Designing a minibinder for a head-tail connector protein

The starting design is a helical minibinder of 87 residues, modelled against the head-tail connector protein of Niameybacter massiliensis.

Target: MKEVKTVEDHEAEIKAYLKEHLKVEDDEDDHIITLQMKAGFAYLKNAGVKVESVKRDADNYELYKLAVFMIVGSWYENRSTVITGTISKELEHSLTSIIIQLKNVSAEVV

Starting design: SDEEELKEALREVAEALMRHGLGDYAQVLQLYLKYPGIEEEDIEEVAEKVVEKASREAVERFIRALARQGTENIRRMVRLLRKALAQ

In silico complex, binder last:
């Protein structure tokens, strides 16, 4: 795994991961994916996840990328409908254990 | 309540975007307002689409509801919407 050296490197890696796994076919959706990704980062940060702590361990960083993918994937698949700025209860349940693990790793940085 | 007024005004402009095939802009608008820290660069285009596609009454109702909230990203959206209305 390549070293993630800057905020820009982190964002570029996760954006590439999202585009690969959402099977984005062209560049028309690039601007929406970027904004959805940044909103996903903000969602996890507000939930108590500290990316600097999480990225120290490759397995935890893969869970972080999975969490971002789950959030963004839901928003991307529903981008043609009105959303009130929340995630669904079903998505929230799927994310709960992942977020708890990432929060615990974030809290270990005393 | 101010929160319910904003939610309804947002729905009205978001639905106008949806009717014109701009569901991605409607989602971006909602995410920007919900999650502080999103970069501003792309949001001016979103404000322009809102003004272009929603009725003037809906936009003005949305601006009034936003102006009651007072956060920096919301004040920025109000400024961008007013700029777009002036064009």
């Amino acid at each position: 795994m390549k070293e993630v050296k800057t905020v820009e490197d982190h964002e570029a890696e996760i954006k590439a991961y999202l585009k690969e796994h959402l099977k984005v076919e062209d560049d028309e959706d690039d601007h929406i994916i970027t904004l959805q990704m940044k909103a996903g980062f903000a969602y996890l940060k507000n939930a108590g996840v500290k990316v600097e702590s999480v990225k120290r361990d490759a397995d935890n960083y893969e869970l972080y990328k999975l969490a971002v993918f789950m959030i963004v994937g839901s928003w991307y698949e529903n981008r043609s409908t009105v959303i009130t700025g929340t995630i669904s209860k079903e998505l929230e349940h799927s994310l709960t254990s992942i977020i708890i693990q990432l929060k615990n790793v974030s809290a270990e940085v005393v | 309540s101010d929160e319910e007024e904003l939610k309804e005004a947002l729905r009205e402009v978001a639905e106008a975007l949806m009717r014109h095939g701009l569901g991605d802009y409607a989602q971006v608008l909602q995410l920007y307002l919900k999650y502080p820290g999103i970069e501003e660069e792309d949001i001016e285009e979103v404000a322009e689409k809102v003004v272009e596609k929603a009725s003037r009454e809906a936009v003005e109702r949305f601006i009034r509801a936003l102006a009651r909230q007072g956060t920096e990203n919301i004040r920025r959206m109000v400024r961008l919407l007013r700029k777009a209305l002036a064009q």

The binder's second helix lies across target I32, L35, A39 and W75, with its Q27 hydrogen bonding to target Q36 and the W75 backbone. Its first helix meets the target loop around V82, while its Y35, in the loop after helix 2, rests against target A42, Y43 and W75. Nothing here was measured: all structures and outcomes come from computational prediction. Each mutant is built on the incumbent, the best design so far.

1. Problem: Binder K49, in helix 3, has no lasting target contact. Should K49V be considered a downgrade from the starting design? Solution: No, a predicted upgrade, and it becomes the incumbent. V49 makes no lasting contact either, but binder Y25, L31 and Y32 gain contacts while M18 and I38 lose some. The effect is probably indirect, through how the binder's helices settle.

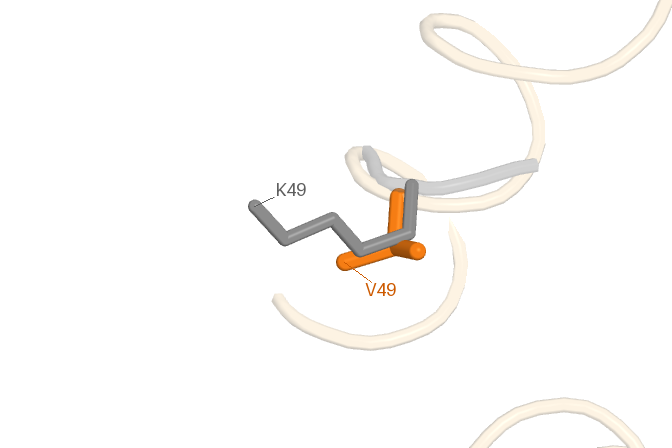
K49V, with the old binder overlaid on the new pose and no target residue near enough to draw; close-ups show old side chains gray, new ones orange and target residues blue. These views use one predicted model apiece and draw its polar contacts as dashes; a bond that most other predictions lack is treated as absent in the text.

2. Problem: Binder Y32, in helix 2, touches target L35 and A39 and hydrogen bonds to the L35 backbone. Does Y32F favour binding or disfavour it? Solution: Favours it, in the model, and the edit stays. F32 gives up the hydrogen bond but holds both nonpolar contacts, suggesting that this greasy patch suits a ring without a hydroxyl.

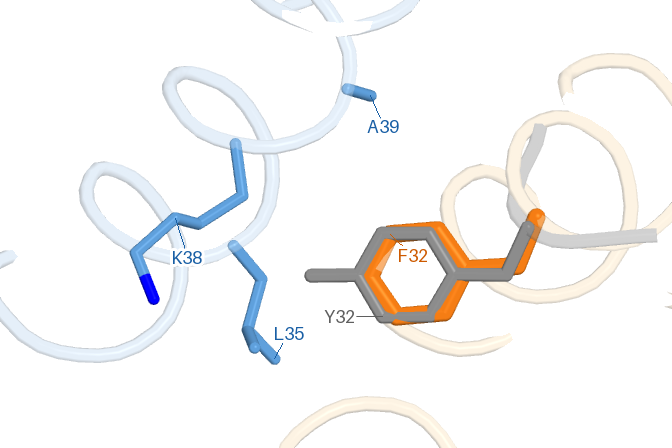
Y32F beside target L35, K38 and A39.

3. Problem: Binder loop residue I38 touches target A42, while I43 and I74 have no lasting target contact. What's I38V+I43K+I74K likely to do to binding? Solution: Likely enhance it, so all three go forward. V38 only grazes target K38, A39 and A42, and neither lysine engages the target. Binder Y35 gains contact with target W75, while P36 stops resting on target N46. No single edit can be credited.

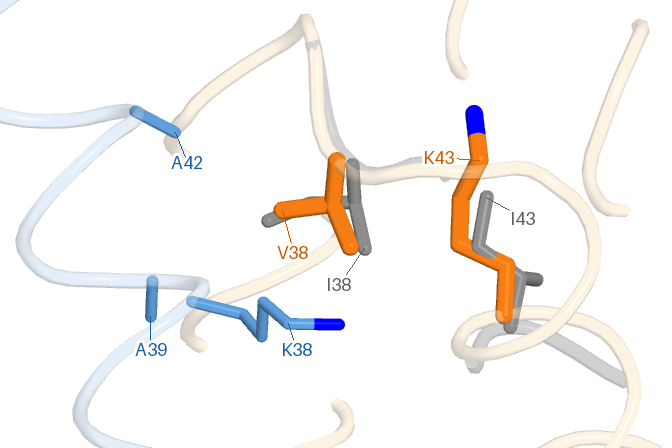
I38V and I43K, with target K38, A39 and A42.

4. Problem: Binder V28, in helix 2, sits against target I32 and L35. Give me a call on V28L: keep, cut, or indifferent? Solution: Indifferent; predicted binding is flat, and the incumbent stands. L28 trades target I32 for Q36, and binder Y25 loses target L35. The longer side chain seems to relocate contact without improving the fit.

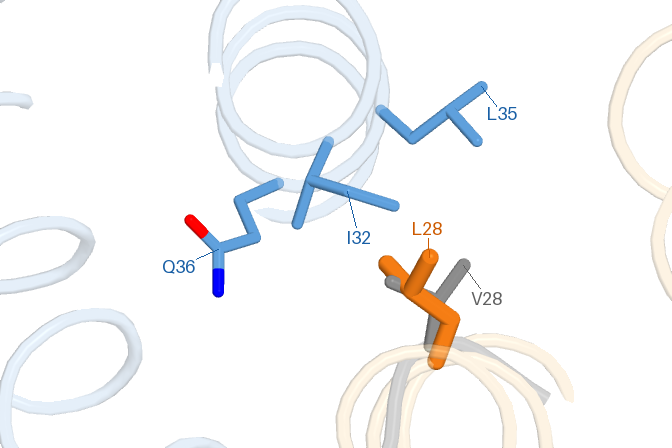
V28L among target I32, L35 and Q36.

5. Problem: Binder E4 has no lasting target contact, V28 touches target I32 and L35, and loop residue E39 forms a salt bridge with target K38 near the like-charged target E11. Is E4A+V28L+E39P a downgrade from the incumbent? Solution: No, essentially a lateral move in the prediction, and it is not adopted. L28 shifts as before, and binder P39 and V38 lean on target K38. Losing an attraction and a repulsion together may roughly cancel.

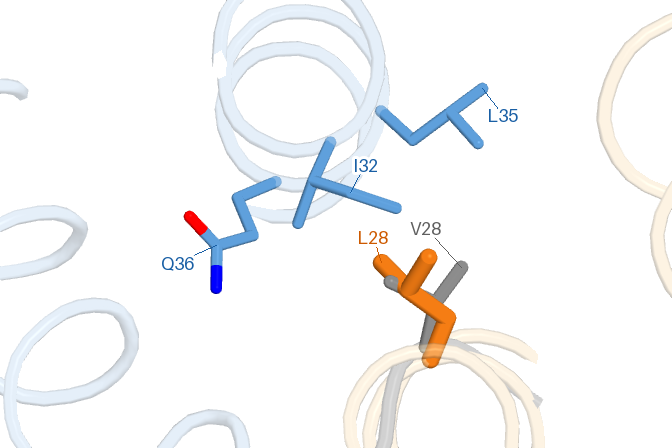
The V28L edit of this mutant, with target I32, L35 and Q36.

6. Problem: Binder P36, in the loop after helix 2, hydrogen bonds through its backbone to target N46. Does P36E favour binding or disfavour it? Solution: Disfavours it, by prediction, so proline stays. The hydrogen bond survives, but neighbouring binder Y35 loses target W75. Proline's rigidity may hold the loop in a useful shape.

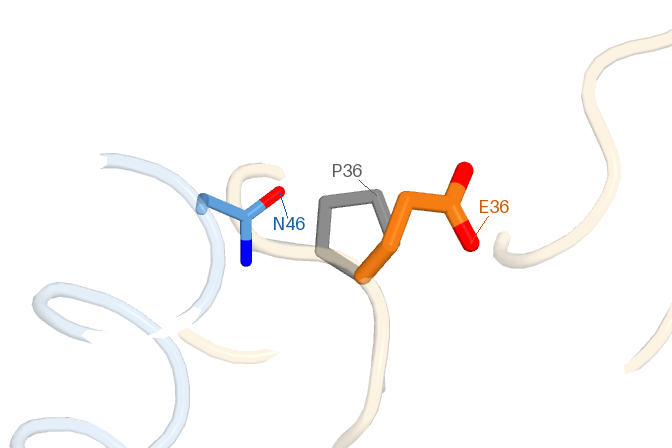
P36E next to target N46.

7. Problem: Binder L22, in the loop before helix 2, has no lasting target contact. What's L22R likely to do to binding? Solution: Likely nothing, and the incumbent remains. R22 just brushes target I32, and binder V38 picks up target K38. The arginine finds no charged partner, which may explain the indifference.

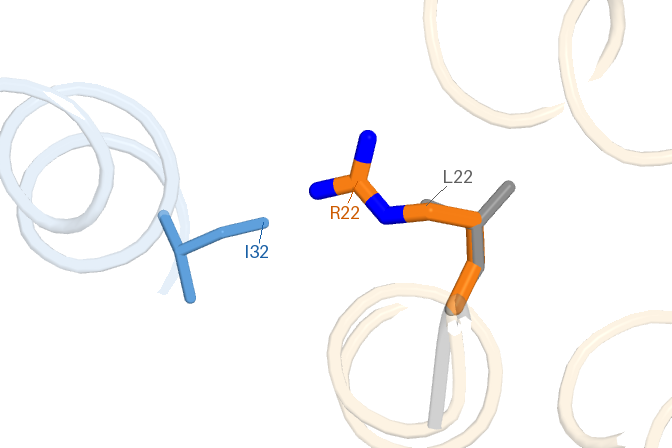
L22R near target I32.

8. Problem: Binder Q27 hydrogen bonds to target Q36 and the W75 backbone and lies against W75; D42, in helix 3, touches target L35 and forms a salt bridge with K38. Your call on Q27N+D42E: keep, cut, or indifferent? Solution: Cut; predicted binding worsens sharply. E42 preserves the salt bridge. N27 still bonds to target Q36 and now touches I83, but loses W75 entirely. Asparagine's shorter reach is the likelier culprit, though the edits are not separated.

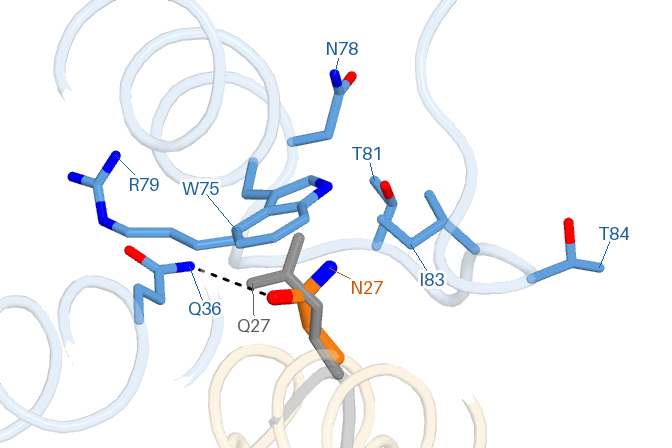
Q27N with target Q36, W75, R79 and I83 among its surroundings.

9. Problem: Binder P36 offers its backbone to target N46. Should P36I be considered a downgrade from the incumbent? Solution: Yes, a large predicted downgrade, and it is dropped. The model cannot place this mutant reliably, so its contacts are unknown. With both a charged and a nonpolar replacement faring worse, proline's backbone geometry probably matters.

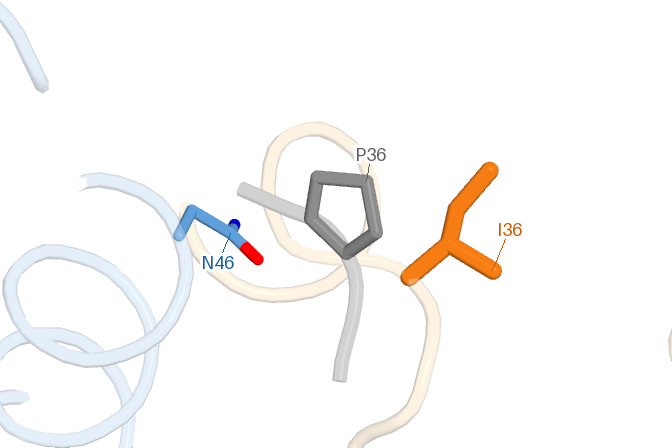
P36I beside target N46.

10. Problem: Binder D2, in helix 1, has no lasting target contact, while D42 touches target L35 and pairs with the charge of K38. Does D2P+D42Y favour binding or disfavour it? Solution: Favours it, as computed, making this the new incumbent. Y42 forfeits the salt bridge but lies against target L35 and K38, and binder V38 and E39 also close on K38. The ring plausibly covers leucine and the lysine's carbon chain well, although P2, still away from the target, may contribute.

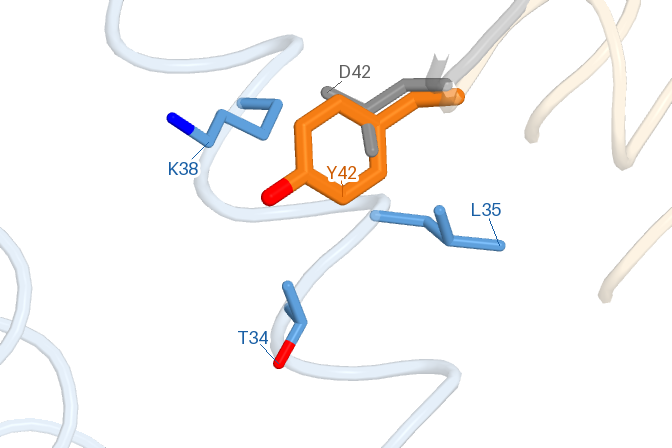
D42Y with target T34, L35 and K38.

11. Problem: Binder D24, early in helix 2, touches target I32 and R79. What's D24N likely to do to binding? Solution: Likely diminish it, so aspartate stays. N24 has the same partners, while target I32 exchanges binder V28 for Y25. Removing a negative charge near the target's arginine may be the cost, though the contacts do not establish this.

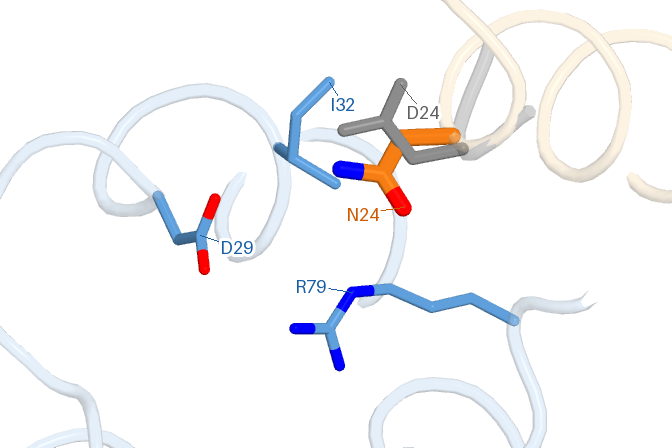
D24N with target D29, I32 and R79.

12. Problem: Binder F32 covers target L35 and A39. Give me a call on F32N: keep, cut, or indifferent? Solution: Cut; modelled binding worsens greatly. No trustworthy pose emerges. A small polar amide presumably cannot cover this nonpolar patch as either aromatic ring does.

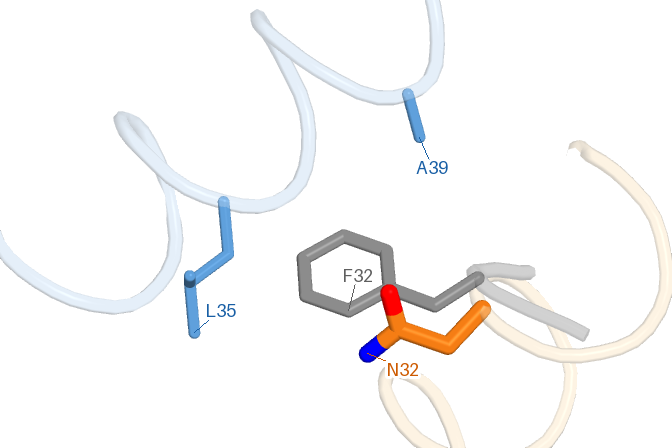
F32N facing target L35 and A39.

13. Problem: Binder Q27 bonds to target Q36 and W75 and touches R79, L31 contacts target A39, W75 and G85, and P36 bonds to target N46. Is Q27S+L31I+P36N a downgrade from the incumbent? Solution: Yes, a severe one in the prediction, and it is discarded. The binder's placement becomes too uncertain to read. Shortening Q27 and replacing P36 both echo earlier losses, but blame cannot be apportioned.

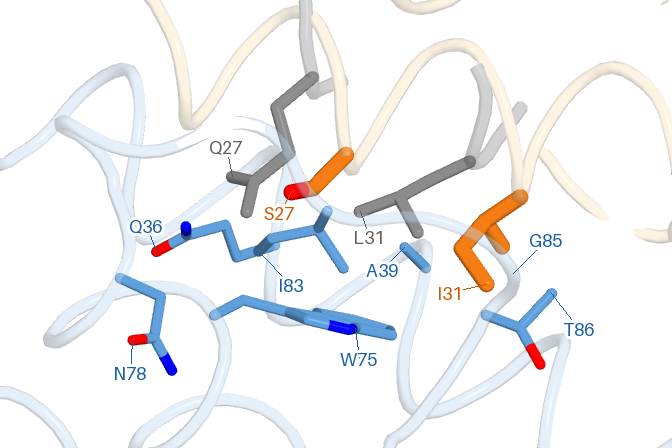
L31I and Q27S, with target Q36, A39, W75, I83 and G85 among the neighbours.

14. Problem: Binder L31, in helix 2, nestles among target A39, W75 and G85. Does L31F favour binding or disfavour it? Solution: Strongly disfavours it, the model says, so leucine stays. F31 leaves target G85 and reaches Y43, T86 and I87, but binder Q27 loses its hydrogen bonds to target Q36 and W75. The bulkier ring appears to push the helix out of position despite its added contacts.

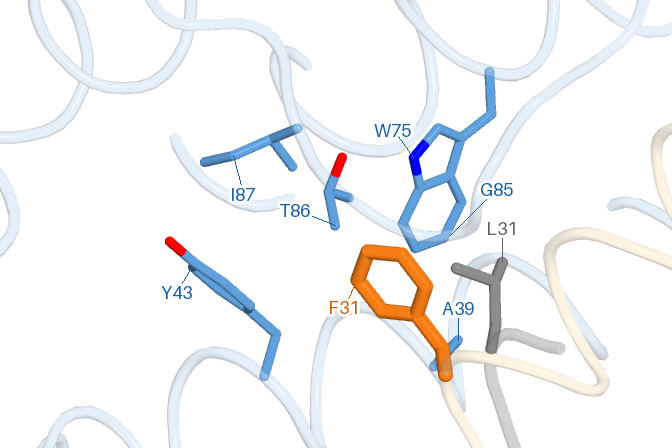
L31F among target A39, Y43, W75, G85, T86 and I87.

15. Problem: Binder M18, in helix 1, touches target V82, K34 grazes target G85 and T86, and V46 has no lasting target contact. What's M18W+K34Q+V46F likely to do to binding? Solution: Likely diminish it greatly, and none is retained. W18 only skims target V82 and I83, Q34 grazes the same residues as before, and F46 stays clear. Binder V28 and E39 lose contacts, and D24 nears the like-charged target D29. The large rings may distort the binder, but neither is tested alone.

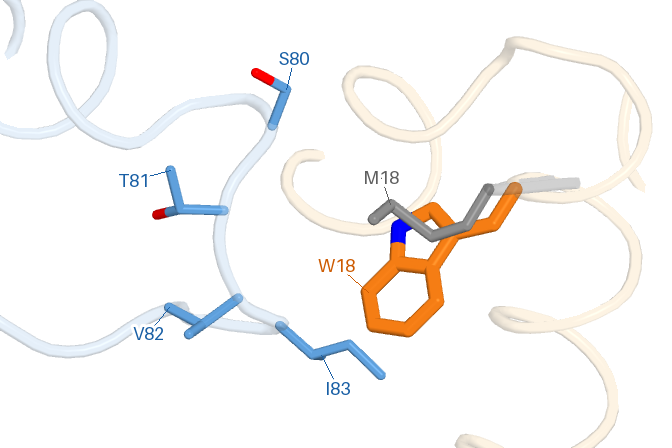
M18W by the target loop of S80, T81, V82 and I83.

16. Problem: Binder E45, in helix 3, rests on target H31 and hydrogen bonds to it, while V46 has no lasting target contact. Your call on E45D+V46L: keep, cut, or indifferent? Solution: Cut; predicted binding worsens. D45 keeps the bond without the packing, and L46 stays off the target. Binder Y25 gains target H31 and I32, but Y35 loses target W75 and E39 its packing on target K38. Either the shorter acid or the larger leucine could cause this shift.

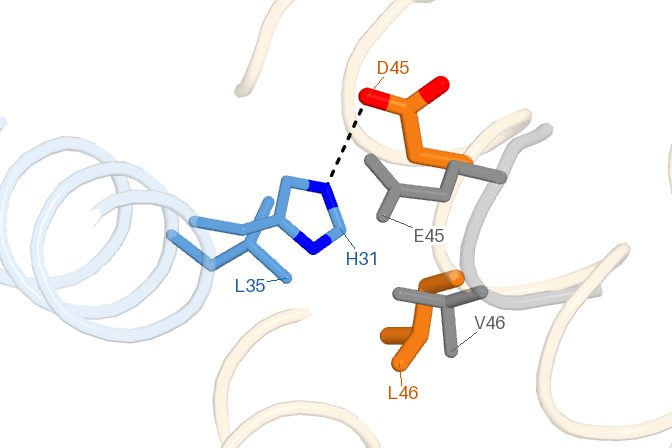
E45D and V46L, with target H31 and L35.

The best design is mutant 10, carrying D2P+Y32F+I38V+D42Y+I43K+K49V+I74K. It is predicted to bind far better than the start, with a confidently modelled interface.

Final design: SPEEELKEALREVAEALMRHGLGDYAQVLQLFLKYPGVEEEYKEEVAEVVVEKASREAVERFIRALARQGTENKRRMVRLLRKALAQ

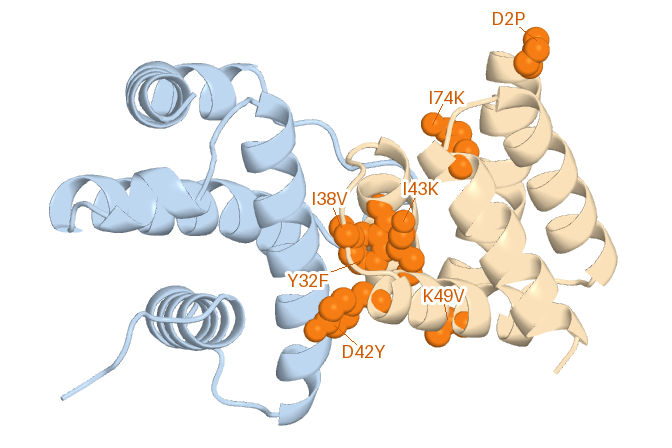
The final complex, with the target pale blue, the binder pale orange and side chains that differ from the start as orange spheres.

What does this target want? The predictions favour nonpolar cover over its I32, L35, A39 and W75: on the binder, valine or leucine at 28, leucine at 31 and an aromatic ring at 32, preferably phenylalanine. They favour binder Q27, long enough to bond to both target Q36 and the W75 backbone, and P36, which probably positions binder Y35 against target A42, Y43 and W75. Around the rim, the preferred design has D24 by target R79, M18 on target V82, Y42 over target L35 and K38, and E45 at target H31, though only D24 among these is tested alone. The predictions argue against extra bulk at binder 31, a small polar residue at 32, replacing P36, neutralising D24 and probably shortening Q27.